# Fitting a nanobody to an Lrp/AsnC ligand binding domain

How can one binder satisfy exposed hydrocarbon, charged side chains and backbone groups that need hydrogen bonds, all within a small area? That is the problem posed by this site on an Lrp/AsnC ligand binding domain-containing protein from Actinoallomurus.

Target sequence: MATVSTKSDRTTVIEALVRIRMADQVPPEPFETWLRDRPAVRGVWSLSGDCDYEIRLTTASLDELTAELRALRHQGVEQTNTCLLLREIF

Starting nanobody: EVQLVESGGGLVQPGGSLRLSCTASGMIGDILGMGWYRQAPGNQRELAATIFGGGLTVYADSVKGRFTISRDKNTVYLQMNSLKPEDTAVYYCHLMSDGTDNRAANYWGQGTQVTVSS

In silico complex, binder last:
């Protein structure tokens, strides 16, 4: 992790987009409820195609991101694909 | 490798109970979920119950209230109460573990027969 200049007392905020495919026959409601209770989860979208969701995570560190991804995998998720957001263009 | 050892199947009268267990051993990795699928003759394999690492349990509608899934480390249990003839099937232990490519690895037991008959 690199230190980045910011206007706040946090020097770095980690933002990630995570594409998720759920395990077989897992109902959506318990998972979506669990996501709603996670402070790091800032957005959730249901997707068409071969993935079920995209979520936006905001964490204070890579260690926190790793912990959130691990917690996520224990909630009925079969596959994840994670991309870090480097900069917001619009 | 990964091995799943099942026990607890058998023949029981309607209204009876059975308890299935399945122990995973070998190079398992993180256990993301364990559970039971069942297959009756002429049918597709269907979920009976799963317990995930975070504690979420999922049951087929046909078994809710009668079956209870639980896990202790590498062993998953299925308590089957108030058994009906419709529960007759081969029950397969299922393990979902953390894989190496952001994708879970899935493992299956050899199956144990449950027969509910008067």
């Amino acid at each position: 992790m690199a230190t980045v200049s910011t206007k706040s007392d946090r020097t770095t905020v980690i933002e990630a987009l995570v594409r998720i495919r759920m395990a077989d026959q897992v109902p959506p409601e318990p998972f979506e409820t669990w996501l709603r209770d996670r402070p790091a989860v800032r957005g959730v979208w249901s997707l068409s195609g071969d993935c079920d969701y995209e979520i936006r995570l905001t964490t204070a560190s890579l260690d926190e991101l790793t912990a959130e991804l691990r917690a996520l995998r224990h909630q009925g998720v079969e596959q994840t694909n994670t991309c870090l957001l480097l900069r917001e263009i619009f | 490798e990964v091995q799943l050892v099942e026990s607890g199947g058998g023949l029981v009268q309607p209204g009876g109970s059975l308890r299935l267990s399945c122990t995973a051993s070998g190079m398992i990795g993180d256990i993301l979920g364990m559970g039971w699928y069942r297959q009756a003759p002429g049918n597709q394999r269907e979920l009976a119950a799963t317990i995930f690492g975070g504690g979420l349990t999922v049951y087929a509608d046909s078994v809710k209230g009668r079956f209870t899934i639980s896990r202790d480390k590498n062993t998953v249990y299925l308590q089957m109460n108030s058994l009906k003839p419709e529960d007759t099937a081969v029950y397969y232990c299922h393990l979902m573990s953390d894989g190496t490519d952001n994708r879970a690895a899935n493992y299956w037991g050899q199956g144990t027969q449950v027969t509910v008959s008067s």

All structures and binding changes here are computed predictions, not observations. Numbering is sequential along each chain and follows no antibody scheme. Target residues are always marked as such; the rest are the binder's.

At the start, CDR1 meets target R70, R73 and H74 on a helix. CDR2 covers a nonpolar patch at target A23, V26, P27 and P30, while CDR3 runs along the strand at target E78 to T80. Each candidate is compared with the parent sequence, the best design so far.

## F52M/G54P

Is F52M/G54P expected to keep, gain or lose binding?

Prediction: Likely to lose a great deal.

In the parent sequence, F52 rests against target A23, V26 and G76, and G54 forms a backbone hydrogen bond with target H74. The candidate has no reliable pose. Proline restricts the backbone and methionine lacks a flat ring, so either could be responsible.

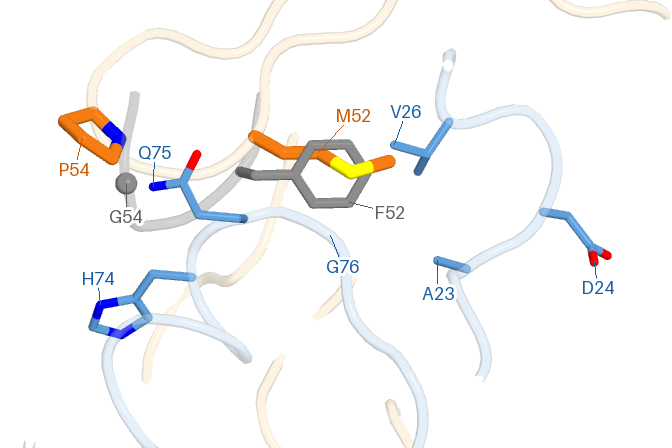
F52M/G54P is shown near target A23, V26 and H74, with old side chains gray, new ones orange and target residues blue. Here and below, any dashes link polar atoms that lie close in one sampled model; the text follows the consensus of the predictions, so the two can differ.

## D30P/L56V/D98R

How does D30P/L56V/D98R bind compared with the parent sequence?

Prediction: Far more weakly.

Proline cannot reproduce the salt bridge from D30 to target R70, and valine shortens the side chain touching target P30. Arginine at 98 may also repel nearby target R73. These are inferences, since the candidate cannot be placed with confidence.

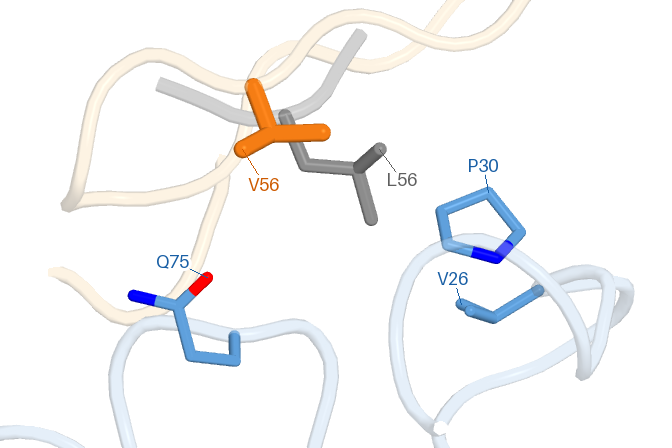
L56V is laid onto the earlier pose beside target V26, P30 and Q75.

## G54L/V58L

Is binding preserved in G54L/V58L?

Prediction: No, it is greatly reduced.

G54 lies against the backbone of target H74, and V58 touches target P27. Both substitutions add bulk that may crowd CDR2, though no dependable structure emerges to confirm this.

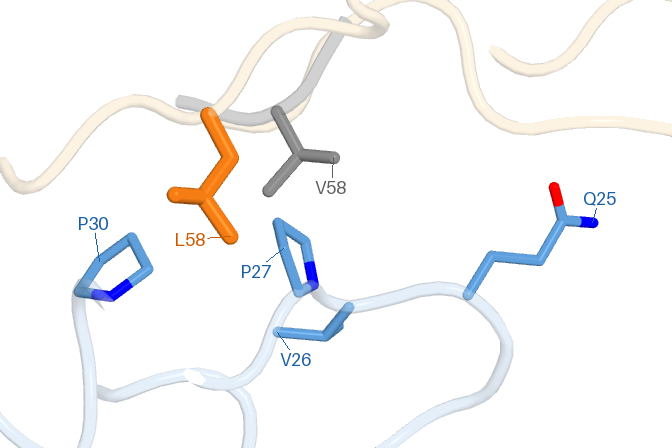
V58L appears with target Q25, V26, P27 and P30.

## A104G/N106F

Should A104G/N106F be avoided?

Prediction: Yes, binding drops sharply.

A104 nestles against target E78 and bonds to its backbone, while N106 only grazes it. The new pose is uncertain, but losing a methyl group and placing a nonpolar ring near a carboxylate are both plausible costs.

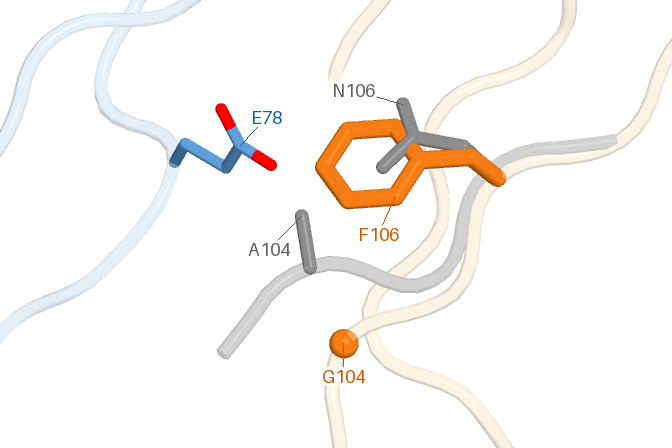
A104G/N106F is overlaid on the earlier pose beside target E78.

## F52Y/N102G

Would you expect F52Y/N102G to keep, gain or lose binding?

Prediction: Likely to gain binding.

Y52 keeps the ring's contacts, and G102 keeps the backbone hydrogen bond to target T80, which needs no side chain. Elsewhere, V58 gains contact with target V26, and D98 with target R73. The loops may settle more closely, though neither substitution can claim sole credit. This candidate becomes the parent sequence.

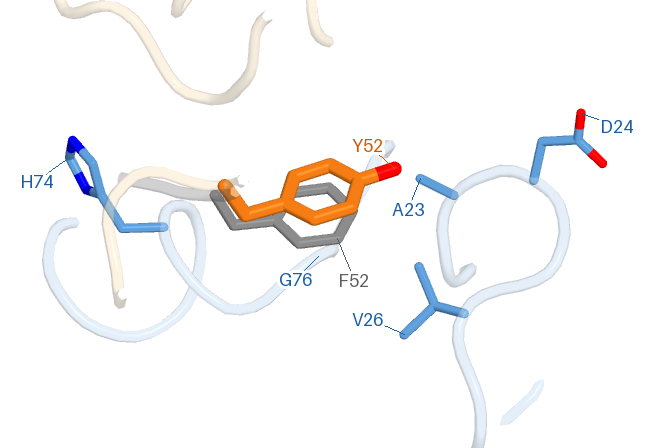
F52Y is shown with target A23, V26 and G76.

## D30N/G102L

How does binding by D30N/G102L compare with the new parent sequence?

Prediction: It is much weaker.

Asparagine removes the charge that pairs D30 with target R70, and leucine adds bulk where G102 meets target T80. Either might matter, and there is no trustworthy pose to distinguish them.

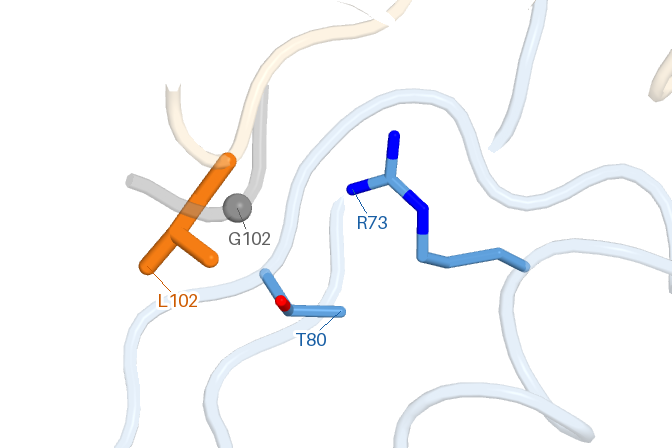
G102L appears beside target R73 and T80.

## G54T/L56Y/G102T

Does G54T/L56Y/G102T preserve binding?

Prediction: No, it falls steeply.

Branched threonines replace the glycines bonded to target H74 and T80, and a large ring replaces the leucine on target P30. Crowding is a reasonable guess, but the complex is too uncertain to inspect.

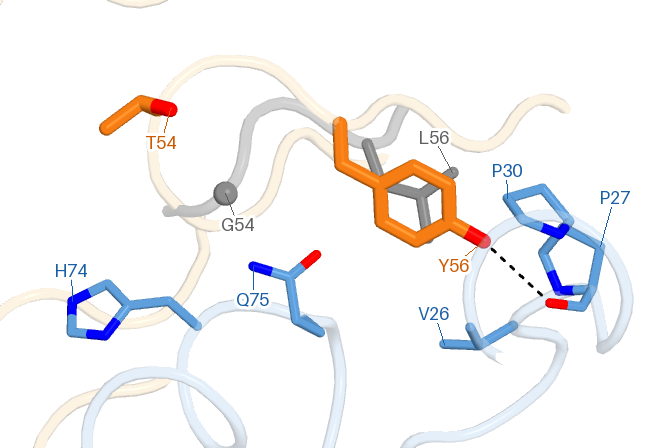
L56Y and G54T are drawn with target V26, P30 and H74.

## L32I/L56M

Is L32I/L56M a pair to avoid?

Prediction: Yes, binding drops heavily.

L32 touches target R73 and H74, whereas I32 reaches only the arginine. M56 contacts target V26 in place of target P30, and V58 loses its own contact with target V26. Both substitutions remain nonpolar, which suggests that shape matters here.

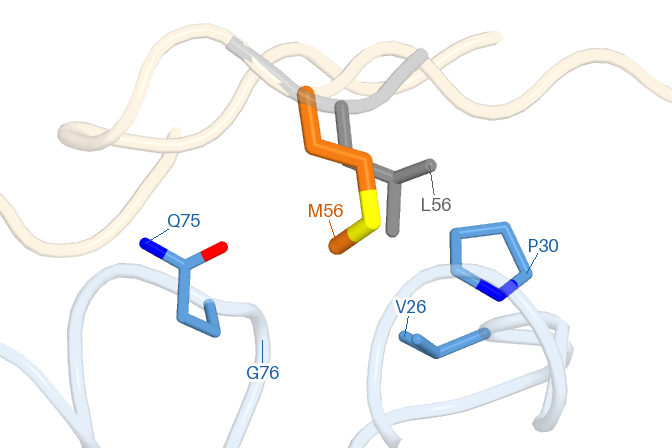
L56M is shown near target V26 and P30.

## D98N/R103Y

Is D98N/R103Y likely to keep, gain or lose binding?

Prediction: Likely to lose much of it.

The salt bridge from D98 to target R73 disappears, as does the hydrogen bond from R103 to target Q79. The nanobody adopts a different pose, with N98 at target T82 and Y103 against target L69 and R73. These new contacts apparently fail to compensate.

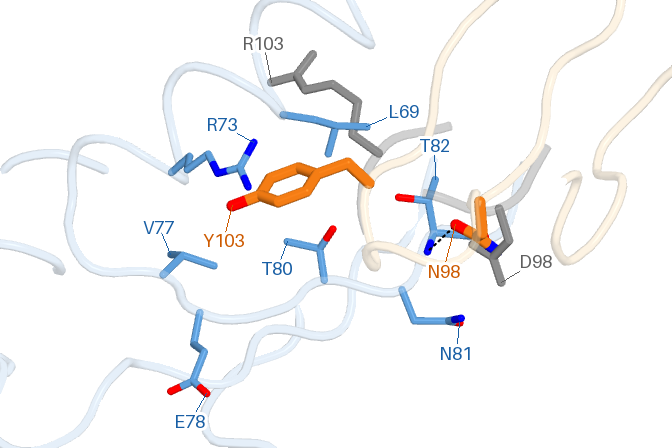
D98N/R103Y is shown near target L69, R73 and T82, with the old binder laid onto the new pose.

## D98E/R103G

How well does D98E/R103G bind relative to the parent sequence?

Prediction: About equally well.

E98 retains the salt bridge to target R73. G103 gives up the hydrogen bond to target Q79 but also removes a positive charge near target R21, so the effects may cancel. The parent sequence stays.

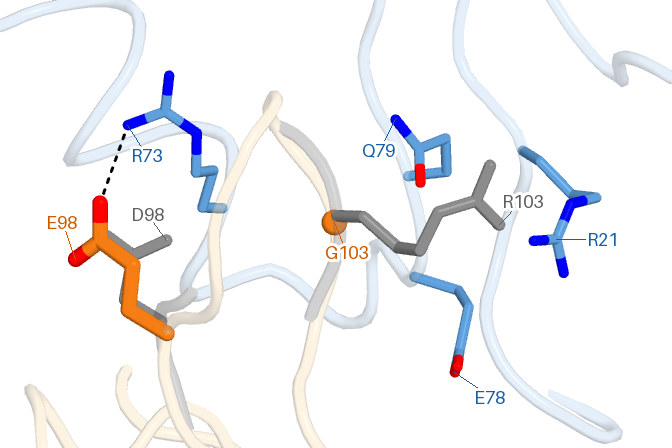
D98E/R103G appears with target R21, R73 and Q79.

## Y52F/D101Y/R103K

Is binding preserved in Y52F/D101Y/R103K?

Prediction: Yes, essentially preserved.

F52 covers the same residues as Y52, suggesting that the hydroxyl is dispensable. Position 101 only brushes target T80 either way, and K103 still touches target Q79, without the hydrogen bond. None of these is carried forward.

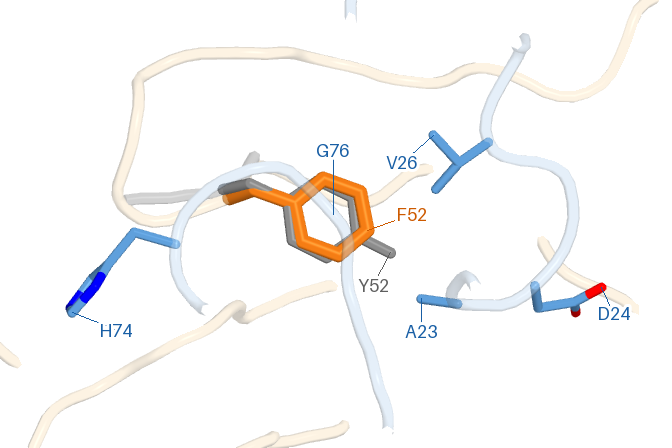
Y52F is drawn beside target A23, V26 and G76.

## D30G/G102S

Should D30G/G102S be avoided?

Prediction: Yes, binding drops.

S102 keeps the backbone bond to target T80, but G30 loses the salt bridge to target R70 and the contact with target H74. D98 also stops packing against target R73. The missing aspartate is the likelier cause, although it is not tested alone.

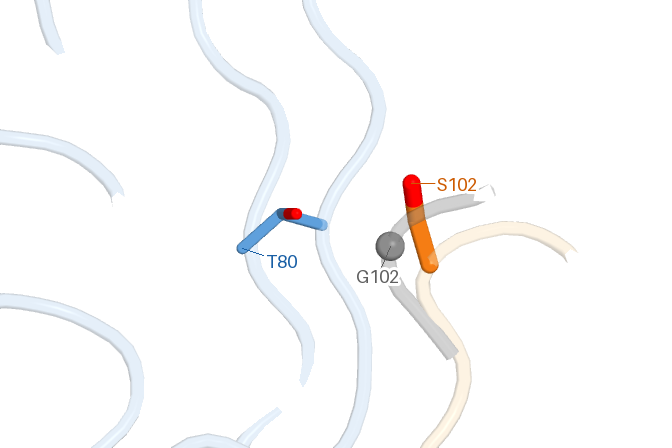
G102S is shown beside target T80.

## L32E/D98E

Will L32E/D98E keep, gain or lose binding?

Prediction: Likely to gain binding.

E32 still lies against target R73 and adds a salt bridge to it, while E98 pairs with target R70. D30 gains a hydrogen bond to target H74, and G102 gains one to target R73. In exchange, Y52 and M96 leave target A23, and A104 loses its backbone bond to target E78.

Better charge matching along the helix probably outweighs those losses, since glutamate offers both methylene groups for packing and a negative tip. Both substitutions enter the parent sequence.

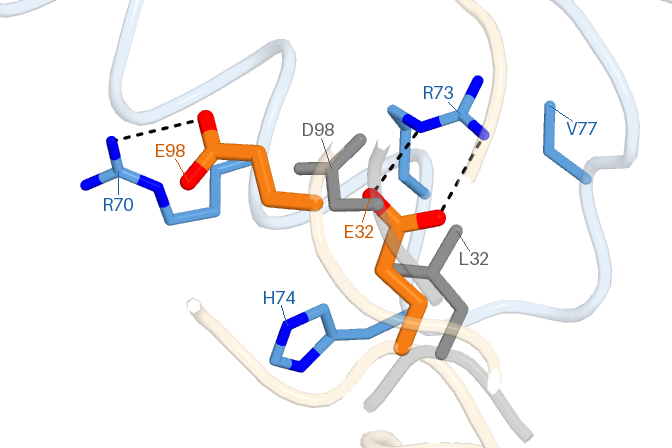
L32E/D98E appears with target R70, R73 and H74.

## I31A/G53A/L56A

How does I31A/G53A/L56A bind compared with this parent sequence?

Prediction: Far more weakly.

Before substitution, I31 makes a backbone hydrogen bond with target H74, G53 skims that histidine, and L56 covers target P30. No convincing pose remains afterward. Trimming two large nonpolar side chains may cost packing or loop support.

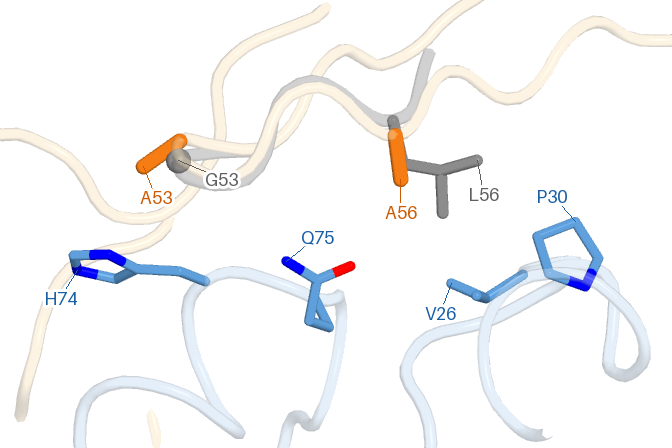
L56A and G53A are shown with target V26, P30 and H74.

## Y52Q/G54S/A104Y

Does binding hold up in Y52Q/G54S/A104Y?

Prediction: No, it is severely reduced.

Glutamine replaces the ring on target V26 and G76, serine replaces the glycine at target H74, and tyrosine adds bulk near target R73 and E78. Each could disturb the fit, but the uncertain pose leaves the cause open.

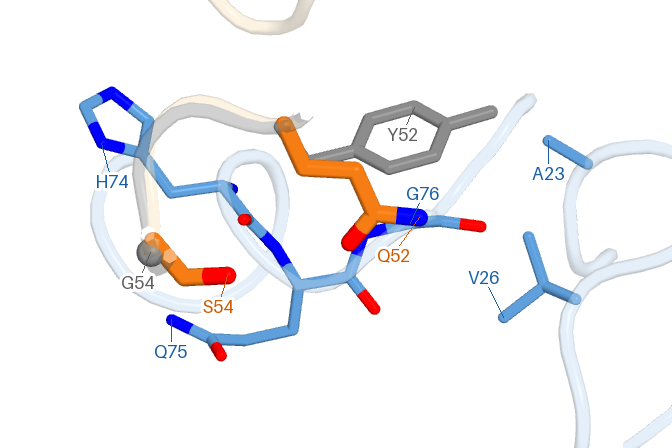
Y52Q and G54S are laid onto the earlier pose near target V26, H74 and G76.

## G53A/T57K/N106H

Should G53A/T57K/N106H be avoided?

Prediction: No, it boosts binding.

A53 presses against target H74, and H106 forms a hydrogen bond with target E78. K57 makes no lasting contact. Y52 regains target A23 and A104 recovers its backbone bond to target E78, although I31 loses its bond to target H74.

The gain plausibly comes from these new and restored contacts. It also suggests that G53A alone does not explain the loss with I31A/G53A/L56A. All three substitutions are kept.

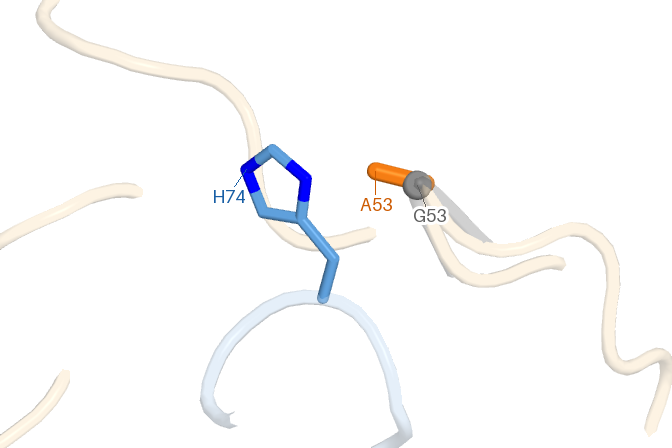
G53A is shown beside target H74.

## What this target wants

The best design overall carries L32E/F52Y/G53A/T57K/D98E/N102G/N106H. It has a confidently modelled interface and is predicted to bind far better than the start.

Final sequence: EVQLVESGGGLVQPGGSLRLSCTASGMIGDIEGMGWYRQAPGNQRELAATIYAGGLKVYADSVKGRFTISRDKNTVYLQMNSLKPEDTAVYYCHLMSEGTDGRAAHYWGQGTQVTVSS

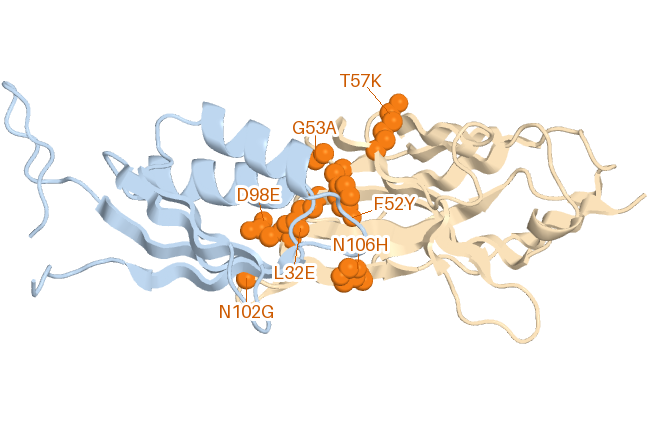
The final complex shows the target in pale blue, the binder in pale orange and the side chains that differ from the start as orange spheres.

Because the substitutions come in groups, preferences at single positions are inferences. Facing the helix that bears target R70 and R73, the predictions favor acidic side chains at 30, 32 and 98. Over the nonpolar patch, they favor an aromatic ring at 52, leucine at 56 and valine at 58. Beside target H74, alanine fits at 53, while 54 is best left as glycine.

Along the target strand, they favor backbone hydrogen bonds from small residues at 102 and 104, with a hydrogen-bonding side chain at 106. Positions 101 and 103 appear more tolerant, although the candidate with tyrosine at 103 fares poorly. The predictions argue against removing the acids at 30 or 98, losing the ring at 52, or replacing G54 or L56.